# Building a Nanobody Against a MarR-Type Domain, Step by Step

The target is an HTH marR-type domain-containing protein from Secundilactobacillus; the sequence below may be one domain of it. MarR-family proteins are bacterial transcription regulators that bind DNA. The binder is a nanobody of 113 residues. Every structure and every change in binding described here is a computational model's prediction, not something observed.

Target sequence: MLTTAQLAGMRRFDRNYTYRLGLLAKHVFDTNLSWPEARVLMLIAETAPTSPKTVAAGLALDRSYTSRLINRLMAQSLLTKTPSAEDSRAVILELTTTGKQLNDTLNQLSDQQLRQLLDPLSPEEQQQVFDAIETLNRLLLP

Starting binder sequence: DVQLQASGGGSVQAGGSLRLSCVASQNIFYGTPLGWYRQVPGSQRERVALIVYGFTEYAGSVEGRFTISRDNAKNSIYLQMNNLKPEDSAVYYCRASESYSYWGQGTQVTVSS

The two are predicted to dock like this:
């Protein structure tokens, strides 16, 4: 049986960890991207060549909102939209060279943030964190 | 750092079935985009199946015939291919995307008339 204390503890962790990760910031790290824009860029990097439909569905975002995010990224020369050779009504999304470089920078900055969080811990404490993450992934994020 | 091992290719008559497997060297986290791609000599790799979170997507040429799945307990990605056609003949690759894209070794699928 879940208790009120257990639920409150989990809610507190959620709020603290998202604060610790900087998710409340207007921009991701020291970039000009908002968090939704960064997530769209990252998914395109991971699934390119891809489509606006795939991006919206993959992030569980509204299609109109996703289109606006894509357009903002295009305006920054971070991705291209081209017609599909197989269906001229469909479009293909790919990152530009600049978009790929920014995605790499985002990954490097994320790694730096994780090192700042974990480096003060002993190796044994770091292993406890990784074991806990493994448990959470297995039980909550199958 | 993720190593992918693909297997299950082979020769089959048209209308037959094959199941491709791809085993990852470490756990595949929820939300990691997973895909199967194929390449015919002289062409670019074509994505035939994608899974991202609970969303799956298939190329039109294989929709209804191919099914992508994953088994997190076995760190594995599968492609069930039914009602195979000669035009499905290709080298098939699995892909897992985290910060970087990781590709498996290709496995040959040959469908004869």
């Amino acid at each position: 049986m879940l208790t009120t204390a257990q639920l409150a503890g989990m809610r507190r962790f959620d709020r603290n960890y998202t604060y610790r990760l900087g998710l409340l910031a207007k921009h991701v790290f020291d970039t000009n991207l908002s968090w939704p824009e960064a997530r769209v860029l990252m998914l395109i990097a991971e699934t390119a060549p891809t489509s606006p439909k795939t991006v919206a569905a993959g992030l569980a975002l509204d299609r109109s909102y996703t289109s606006r995010l894509i357009n903002r990224l295009m305006a920054q020369s971070l991705l291209t939209k081209t017609p599909s050779a197989e269906d001229s009504r469909a479009v293909i999304l790919e990152l530009t060279t600049t978009g790929k470089q920014l995605n790499d920078t985002l990954n490097q900055l994320s790694d730096q943030q994780l090192r700042q969080l974990l480096d003060p811990l002993s190796p044994e404490e770091q292993q406890q964190v990784f074991d806990a993450i493994e448990t959470l992934n297995r039980l909550l994020l199958p | 750092d993720v190593q992918l091992q693909a297997s299950g290719g082979g020769s089959v008559q048209a209308g037959g079935s094959l199941r491709l497997s791809c085993v990852a060297s470490q756990n595949i986290f929820y939300g990691t985009p997973l895909g199967w791609y194929r390449q015919v000599p002289g062409s670019q790799r074509e994505r035939v199946a994608l899974i991202v979170y609970g969303f799956t997507e298939y190329a039109g040429s294989v929709e209804g015939r191919f099914t992508i799945s994953r088994d997190n307990a076995k760190n594995s990605i599968y492609l069930q291919m039914n009602n195979l056609k000669p035009e499905d003949s290709a080298v098939y690759y699995c892909r897992a995307s985290e910060s970087y894209s990781y590709w498996g070794q290709g496995t040959q699928v040959t469908v004869s008339s």

Numbering runs sequentially along each chain, so binder positions don't follow antibody schemes.

The site on the target has three neighbouring parts. One is a helical stretch around target L43, E46 and T47, running through a short loop to K53, T54, A57 and G58. The second is a helix carrying target N107 and D111. The third is the C-terminal end, with target E134, N137 and R138 on a helix and L141 and P142 in a loop. It is a mixed surface: small and greasy patches, acidic residues and exposed backbone.

In the starting model, the binder's CDR1 faces the C-terminal end, CDR2 covers the stretch from T47 to G58, and CDR3 sits near E46 and N107. Each step makes two mutations in the working design, meaning the best design so far. Because they are made together, neither can be given sole credit or blame.

## Step 1: N to Y at position 27, S to G at position 99

Problem: Where does the variant with N to Y at position 27 (CDR1) and S to G at position 99 (CDR3) land relative to the working design?

Solution: Above it, by prediction, so both mutations are carried forward. N27 of the binder makes one hydrogen bond, to target E134. Y27 lies against E134, N137 and R138 and hydrogen-bonds to N137 and to the backbone of R138. At position 99, the serine's contact with N107 gives way to a hydrogen bond from the glycine's backbone to E46. A likely reason for the gain is that tyrosine offers both a broad ring and a polar hydroxyl to a mixed surface.

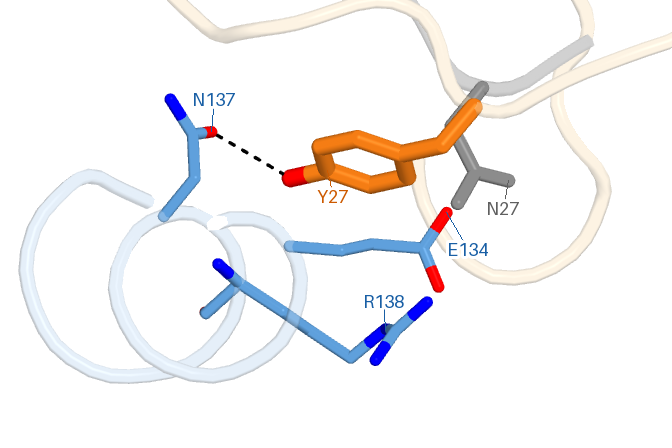
Close-up of N to Y at position 27, with the old side chain in gray, the new one in orange and target residues E134, N137 and R138 in blue. Only one of the repeated predictions is pictured each time, with dashes for its possible hydrogen bonds; the text counts only contacts that most of the models share.

## Step 2: L to N at position 50, E to I at position 57

Problem: Evaluate the effect of L to N at position 50 and E to I at position 57, both in CDR2, on the affinity of the binder for the target.

Solution: Predicted affinity drops sharply, and the working design stays as it is. Before the change, L50 rests against target T47 and E57 hydrogen-bonds to T54. The model finds no reliable placement for the variant, so its new contacts can't be read. One plausible inference is that the pair swaps polarity the wrong way round: a greasy contact becomes polar, and a hydrogen-bonding residue becomes greasy.

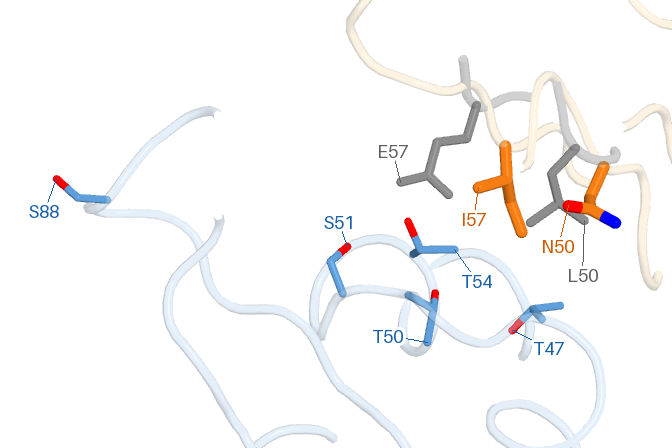
Close-up of L to N at position 50 and E to I at position 57, with target residues T47, T50, S51, T54 and S88.

## Step 3: P to V at position 33, E to K at position 98

Problem: Rate P to V at position 33 (CDR1) with E to K at position 98 (CDR3) as a modification to the binder's binding.

Solution: Harmful, most likely, according to the model; neither mutation is kept. The mutated positions themselves change little. V33 still touches target E46 and T47, as P33 does, and residue 98 only grazes E46 either way. The differences lie elsewhere: S97 gains a hydrogen bond to E46, while Y27 loses E134, F29 loses I133 and the backbone of Y30 loses its hydrogen bond to N137. The weaker hold of CDR1 may be the cost, though the contacts don't show which mutation causes it.

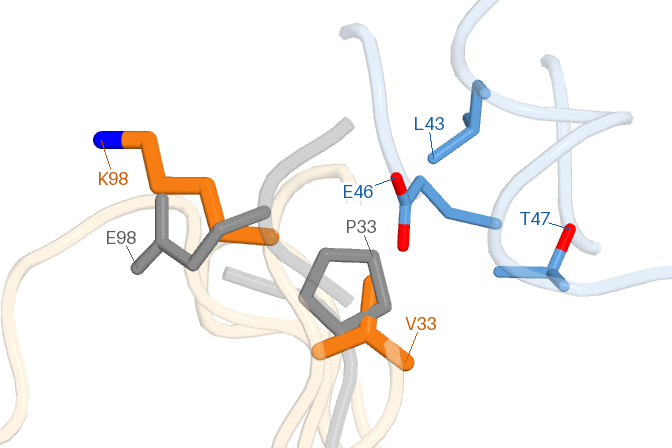
Close-up of P to V at position 33 and E to K at position 98, with target residues L43, E46 and T47.

## Step 4: F to A at position 29, E to M at position 57

Problem: Where does the variant with F to A at position 29 (CDR1) and E to M at position 57 (CDR2) land relative to the working design?

Solution: Far below it, by prediction, so the working design is unchanged. F29 sits against target I133 and N137; A29 only brushes N137. E57 hydrogen-bonds to T54, whereas M57 makes just a glancing contact there. The backbone bond from Y30 to N137 goes too. The likely reason is plain loss: alanine is too small to replace the ring, and methionine can't replace the carboxylate's hydrogen bond.

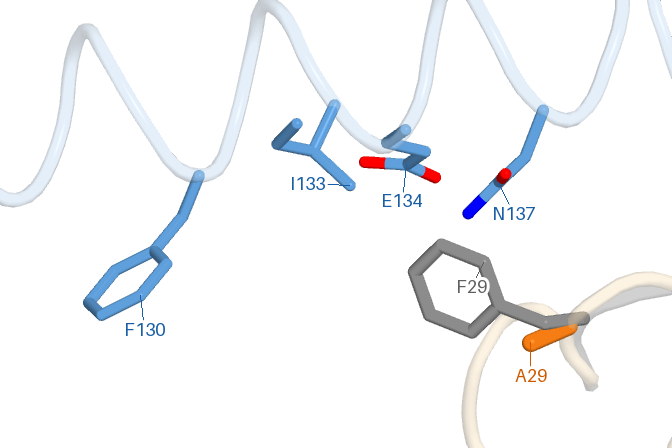
Close-up of F to A at position 29, with target residues F130, I133, E134 and N137.

## Step 5: Y to W at position 53, F to V at position 55

Problem: Evaluate the effect of Y to W at position 53 and F to V at position 55, both in CDR2, on the affinity of the binder for the target.

Solution: Predicted affinity decreases, and neither mutation is adopted. W53 keeps the contact Y53 has with target G58 and adds a hydrogen bond to that residue's backbone. F55 covers K53, T54 and A57, but V55 reaches only A57. In CDR1, Y27 and F29 trade contacts with the helix for new ones at L141. The smaller side chain at position 55 probably accounts for some of the loss, since it leaves K53 and T54 uncovered.

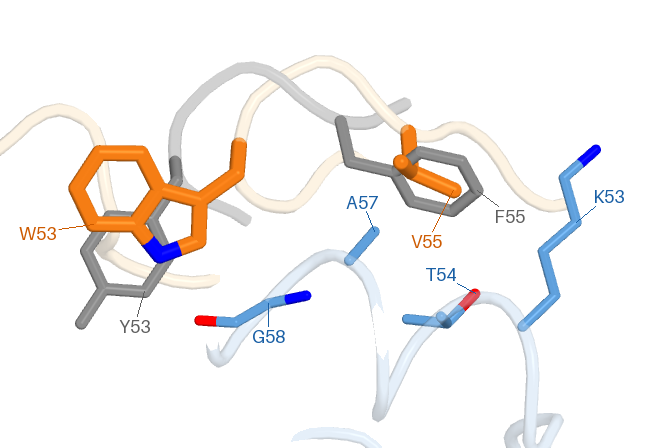
Close-up of Y to W at position 53 and F to V at position 55, with target residues K53, T54, A57 and G58.

## Step 6: Y to I at position 53, E to P at position 57

Problem: Rate Y to I at position 53 with E to P at position 57, both in CDR2, as a modification to the binder's binding.

Solution: Strongly harmful, most likely, in the model's view; the working design stands. It has Y53 against target G58 and E57 hydrogen-bonded to T54. The variant has no dependable modelled placement, so what replaces these contacts is unknown. Proline has no side-chain group for hydrogen bonding, so the bond to T54 can't be kept in its old form, which may be part of the reason.

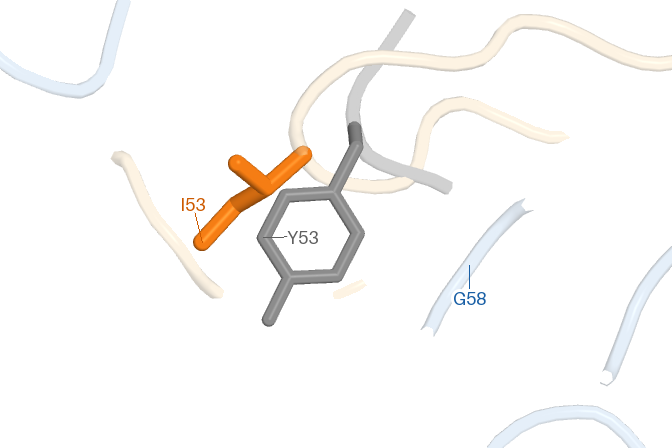
Close-up of Y to I at position 53, with target residue G58.

## Step 7: F to I at position 29, G to I at position 99

Problem: Where does the variant with F to I at position 29 (CDR1) and G to I at position 99 (CDR3) land relative to the working design?

Solution: Below it, by prediction, and the working design doesn't change. I29 keeps F29's contact with target N137 but loses the one with I133. I99 makes no lasting contact, where the backbone of G99 hydrogen-bonds to E46. R95 also loses its bond to the backbone of E46, and Y30 its backbone bond to N137. The likely cost is the loss of polar anchoring around E46, with a bulky greasy side chain giving nothing in return.

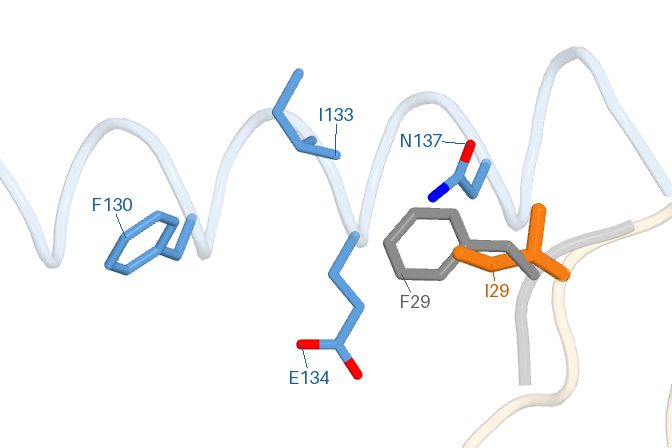
Close-up of F to I at position 29, with target residues F130, I133, E134 and N137.

## Step 8: Y to I at position 30, L to R at position 50

Problem: Evaluate the effect of Y to I at position 30 (CDR1) and L to R at position 50 (CDR2) on the affinity of the binder for the target.

Solution: Predicted affinity falls by a large margin, so both mutations are dropped. In the working design, Y30 lies against target L141 and P142 and its backbone hydrogen-bonds to N137, while L50 rests on T47. The variant can't be placed with confidence, so no new contacts can be claimed. A long, charged arginine is probably a poor substitute for leucine's compact greasy contact.

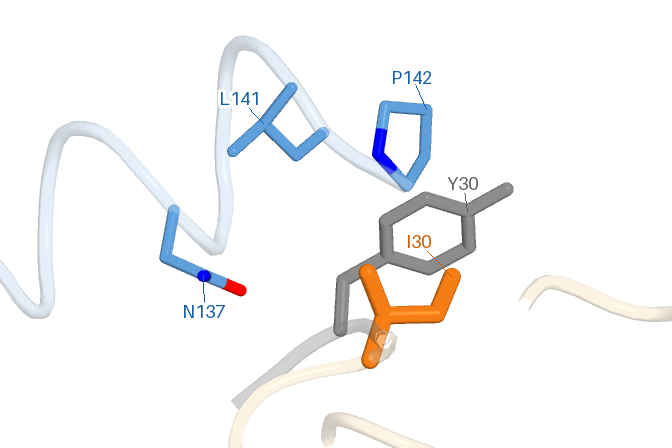
Close-up of Y to I at position 30, with the variant laid onto the earlier design's pose and target residues N137, L141 and P142 shown.

## Step 9: Y to R at position 53, S to A at position 97

Problem: Rate Y to R at position 53 (CDR2) with S to A at position 97 (CDR3) as a modification to the binder's binding.

Solution: Beneficial, most likely, by the model's estimate, and both mutations join the working design. R53 replaces Y53's contact with target G58 by a hydrogen bond to that residue's backbone. A97 still touches E46, as S97 does. Y27 gains a bond to the backbone of L141, P33 reaches L43 and Y100 reaches N107, while some helix contacts of Y27 and F29 disappear. The new bond at G58 can't be the whole reason, because W53 makes one too in step 5 and that variant falls.

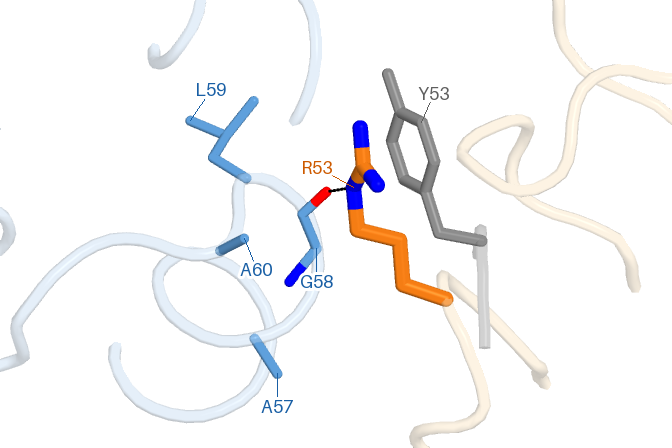
Close-up of Y to R at position 53, with target residues A57, G58, L59 and A60.

## Step 10: Y to N at position 30, F to H at position 55

Problem: Where does the variant with Y to N at position 30 (CDR1) and F to H at position 55 (CDR2) land relative to the working design?

Solution: Above it, by prediction; both mutations are carried forward. N30 keeps the contact with target P142 that Y30 has. H55 still covers K53, T54 and A57, as F55 does, and adds a hydrogen bond to T54. Histidine probably suits this spot because it is aromatic and polar at once.

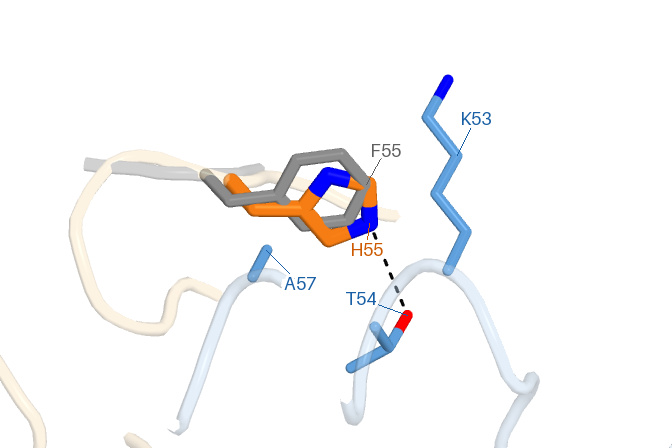
Close-up of F to H at position 55, with target residues K53, T54 and A57.

## Step 11: G to Q at position 31, A to N at position 97

Problem: Evaluate the effect of G to Q at position 31 (CDR1) and A to N at position 97 (CDR3) on the affinity of the binder for the target.

Solution: Predicted affinity decreases, and the working design is kept. Q31 adds only faint contact with target G58 and P142, where G31 has none that lasts. N97 still touches E46, but R95 loses its hydrogen bond to the backbone of E46 and P33 loses L43. N30 gains a bond to the backbone of P142, and R53 shifts its backbone bond from G58 to A57. The larger, polar asparagine may disturb the fit around E46.

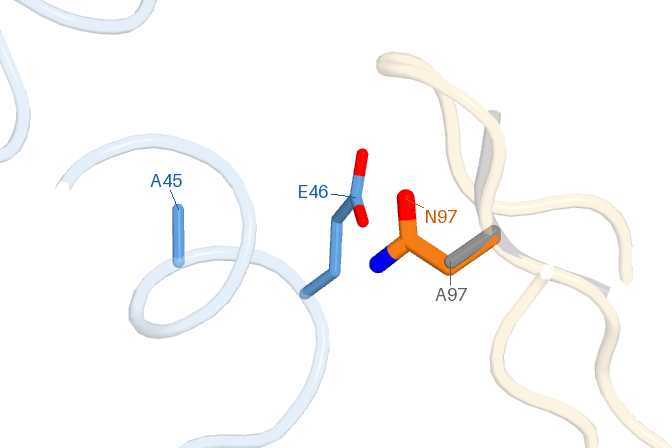
Close-up of A to N at position 97, with target residues A45 and E46.

## Step 12: Y to N at position 27, A to G at position 97

Problem: Rate Y to N at position 27 (CDR1) with A to G at position 97 (CDR3) as a modification to the binder's binding.

Solution: Harmful, most likely, the model suggests, and neither mutation is kept. Y27 lies against target N137, R138 and L141. N27 touches only R138 in that way, though it hydrogen-bonds to the backbone of N137 and L141. G97 scarcely meets E46, while R95 gains a salt bridge with it. The new polar contacts apparently don't make up for the lost surface of the tyrosine ring and the alanine methyl.

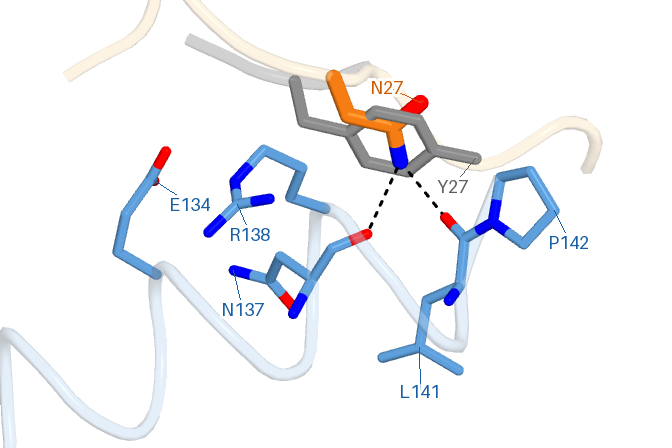
Close-up of Y to N at position 27, with target residues E134, N137, R138, L141 and P142.

## Step 13: Y to L at position 27, G to K at position 99

Problem: Where does the variant with Y to L at position 27 (CDR1) and G to K at position 99 (CDR3) land relative to the working design?

Solution: Below it, by prediction, so the working design holds. L27 keeps target N137 and R138 but loses L141. K99 forms a salt bridge with D111 and touches N107, yet the backbone bonds from G99 to E46 and N107 are gone, and so is Y100's hydrogen bond to D111. Attracting opposite charges is sound chemistry, but here it probably costs more polar contacts than it brings.

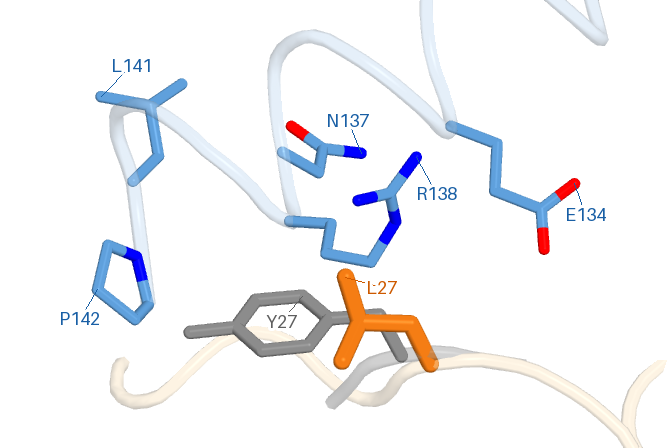
Close-up of Y to L at position 27, with target residues E134, N137, R138, L141 and P142.

## Step 14: L to I at position 50, G to A at position 99

Problem: Evaluate the effect of L to I at position 50 (CDR2) and G to A at position 99 (CDR3) on the affinity of the binder for the target.

Solution: Predicted affinity drops heavily, and the working design is unchanged. I50 still rests on target T47, just as L50 does. A99 merely skims E46 and N107, where the backbone of G99 hydrogen-bonds to both. Losing those bonds is a likely contributor, but the contacts don't fully explain so large a fall from two such mild mutations.

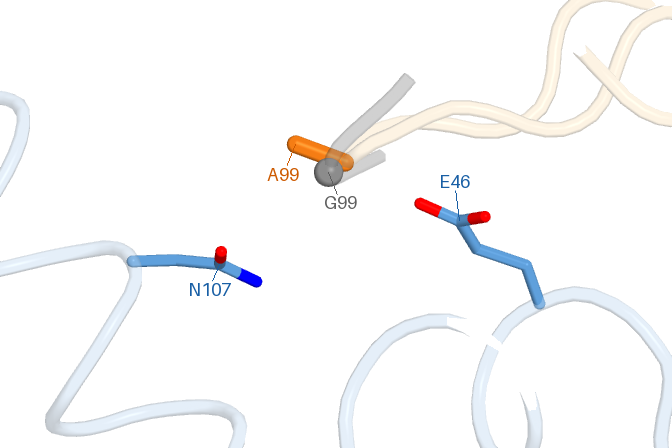
Close-up of G to A at position 99, with target residues E46 and N107.

## Step 15: E to N at position 98, G to Y at position 99

Problem: Rate E to N at position 98 with G to Y at position 99, both in CDR3, as a modification to the binder's binding.

Solution: Neutral, most likely, on the model's reckoning; the working design stays in place. Residue 98 has only slight contact with target E46 before and after. Y99 loses the backbone bond to N107 but keeps the one to E46, and its side chain finds M42. The kept bond and the new contact may together balance the loss.

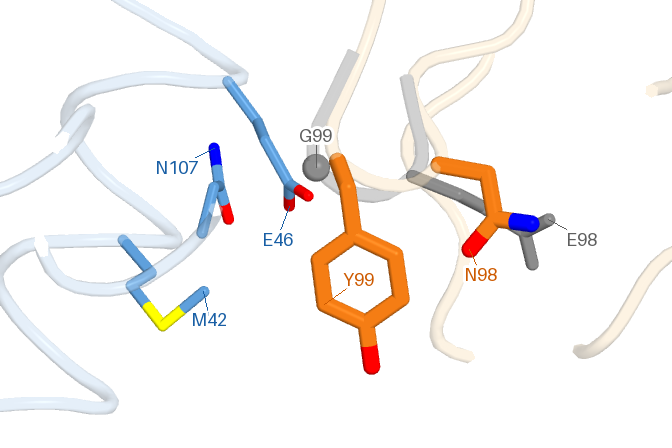
Close-up of E to N at position 98 and G to Y at position 99, with target residues M42, E46 and N107.

## Step 16: R to S at position 95, Y to H at position 100

Problem: Where does the variant with R to S at position 95 and Y to H at position 100, both in CDR3, land relative to the working design?

Solution: Below it, by prediction, and both mutations are set aside. R95 hydrogen-bonds to the backbone of target E46; S95 makes no lasting contact. Y100 lies against N107 and hydrogen-bonds to D111; H100 does neither. Serine is probably too short to stand in for arginine, and histidine's smaller side chain doesn't recover what tyrosine does.

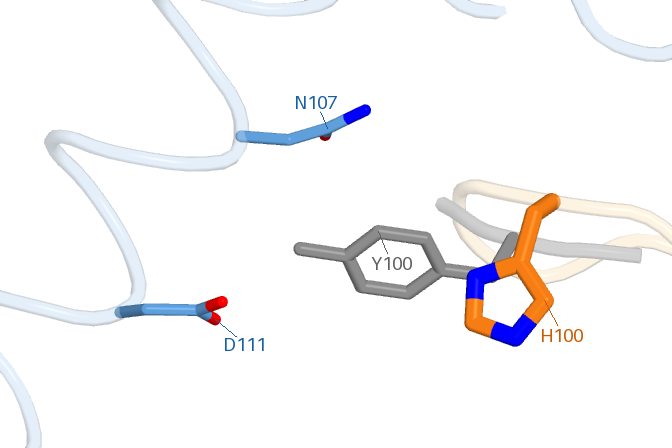
Close-up of Y to H at position 100, with target residues N107 and D111.

## Step 17: H to L at position 55, Y to H at position 100

Problem: Evaluate the effect of H to L at position 55 (CDR2) and Y to H at position 100 (CDR3) on the affinity of the binder for the target.

Solution: Predicted affinity decreases, so the working design remains as it was. L55 still covers target K53, T54 and A57, but it can't form H55's hydrogen bond to T54. H100 again loses N107 and has only a passing contact with D111. Lost hydrogen bonding at both positions is the likely reason, and the new contacts of R53 with A57 don't offset it.

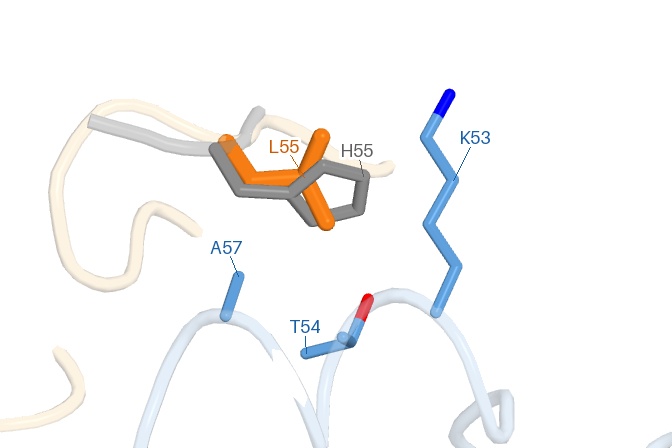
Close-up of H to L at position 55, with target residues K53, T54 and A57.

## The Best Design

The best design is the one reached in step 10. It differs from the start by Y27, N30, R53, H55, A97 and G99, and its predicted binding is far better than the starting design's.

Final binder sequence: DVQLQASGGGSVQAGGSLRLSCVASQYIFNGTPLGWYRQVPGSQRERVALIVRGHTEYAGSVEGRFTISRDNAKNSIYLQMNNLKPEDSAVYYCRAAEGYSYWGQGTQVTVSS

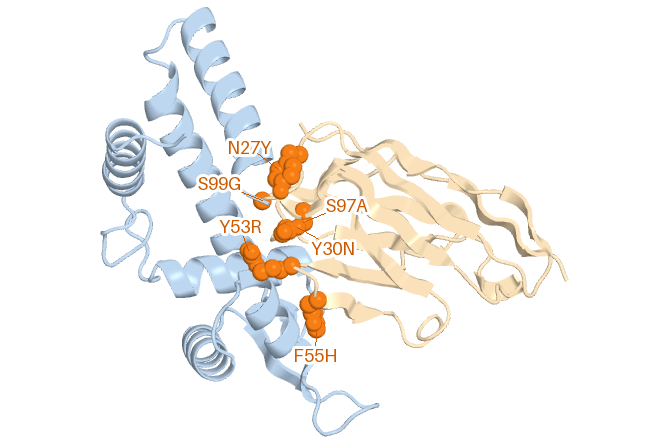
The whole final complex, with the target in pale blue, the binder in pale orange and the side chains that differ from the start as orange spheres.

## What This Target Wants from a Binder

These lessons are what the predictions favor, and since every step pairs two mutations, each one keeps some doubt.

At the C-terminal end of the target, the predictions favor a tyrosine at binder position 27, where ring and hydroxyl meet N137, R138 and L141; asparagine and leucine both sit in weaker variants. Position 29 seems to want its phenylalanine, as alanine and isoleucine both accompany losses. Position 30 accepts asparagine against P142.

Along the stretch from T47 to G58, leucine at position 50 looks worth keeping: asparagine, arginine and even isoleucine all appear in variants that fall far. Glutamate at position 57 hydrogen-bonds to S51 and T54 in the final model, and its three uncharged replacements share the same fate. Position 55 favors an aromatic side chain that can also hydrogen-bond, which histidine provides. Position 53 does best with arginine, though the contacts don't fully say why.

Around E46, N107 and D111, the predictions favor R95 for its bond to the backbone of E46, a small alanine at position 97, and Y100 for N107 and D111. At position 99, the backbone bond to E46 seems to matter more than the side chain: glycine and tyrosine keep it, while the isoleucine, lysine and alanine variants lose both it and predicted strength.

What to avoid, then, is greasy side chains where E57 and H55 hydrogen-bond, polar or charged ones at position 50, and any new charge that costs existing hydrogen bonds.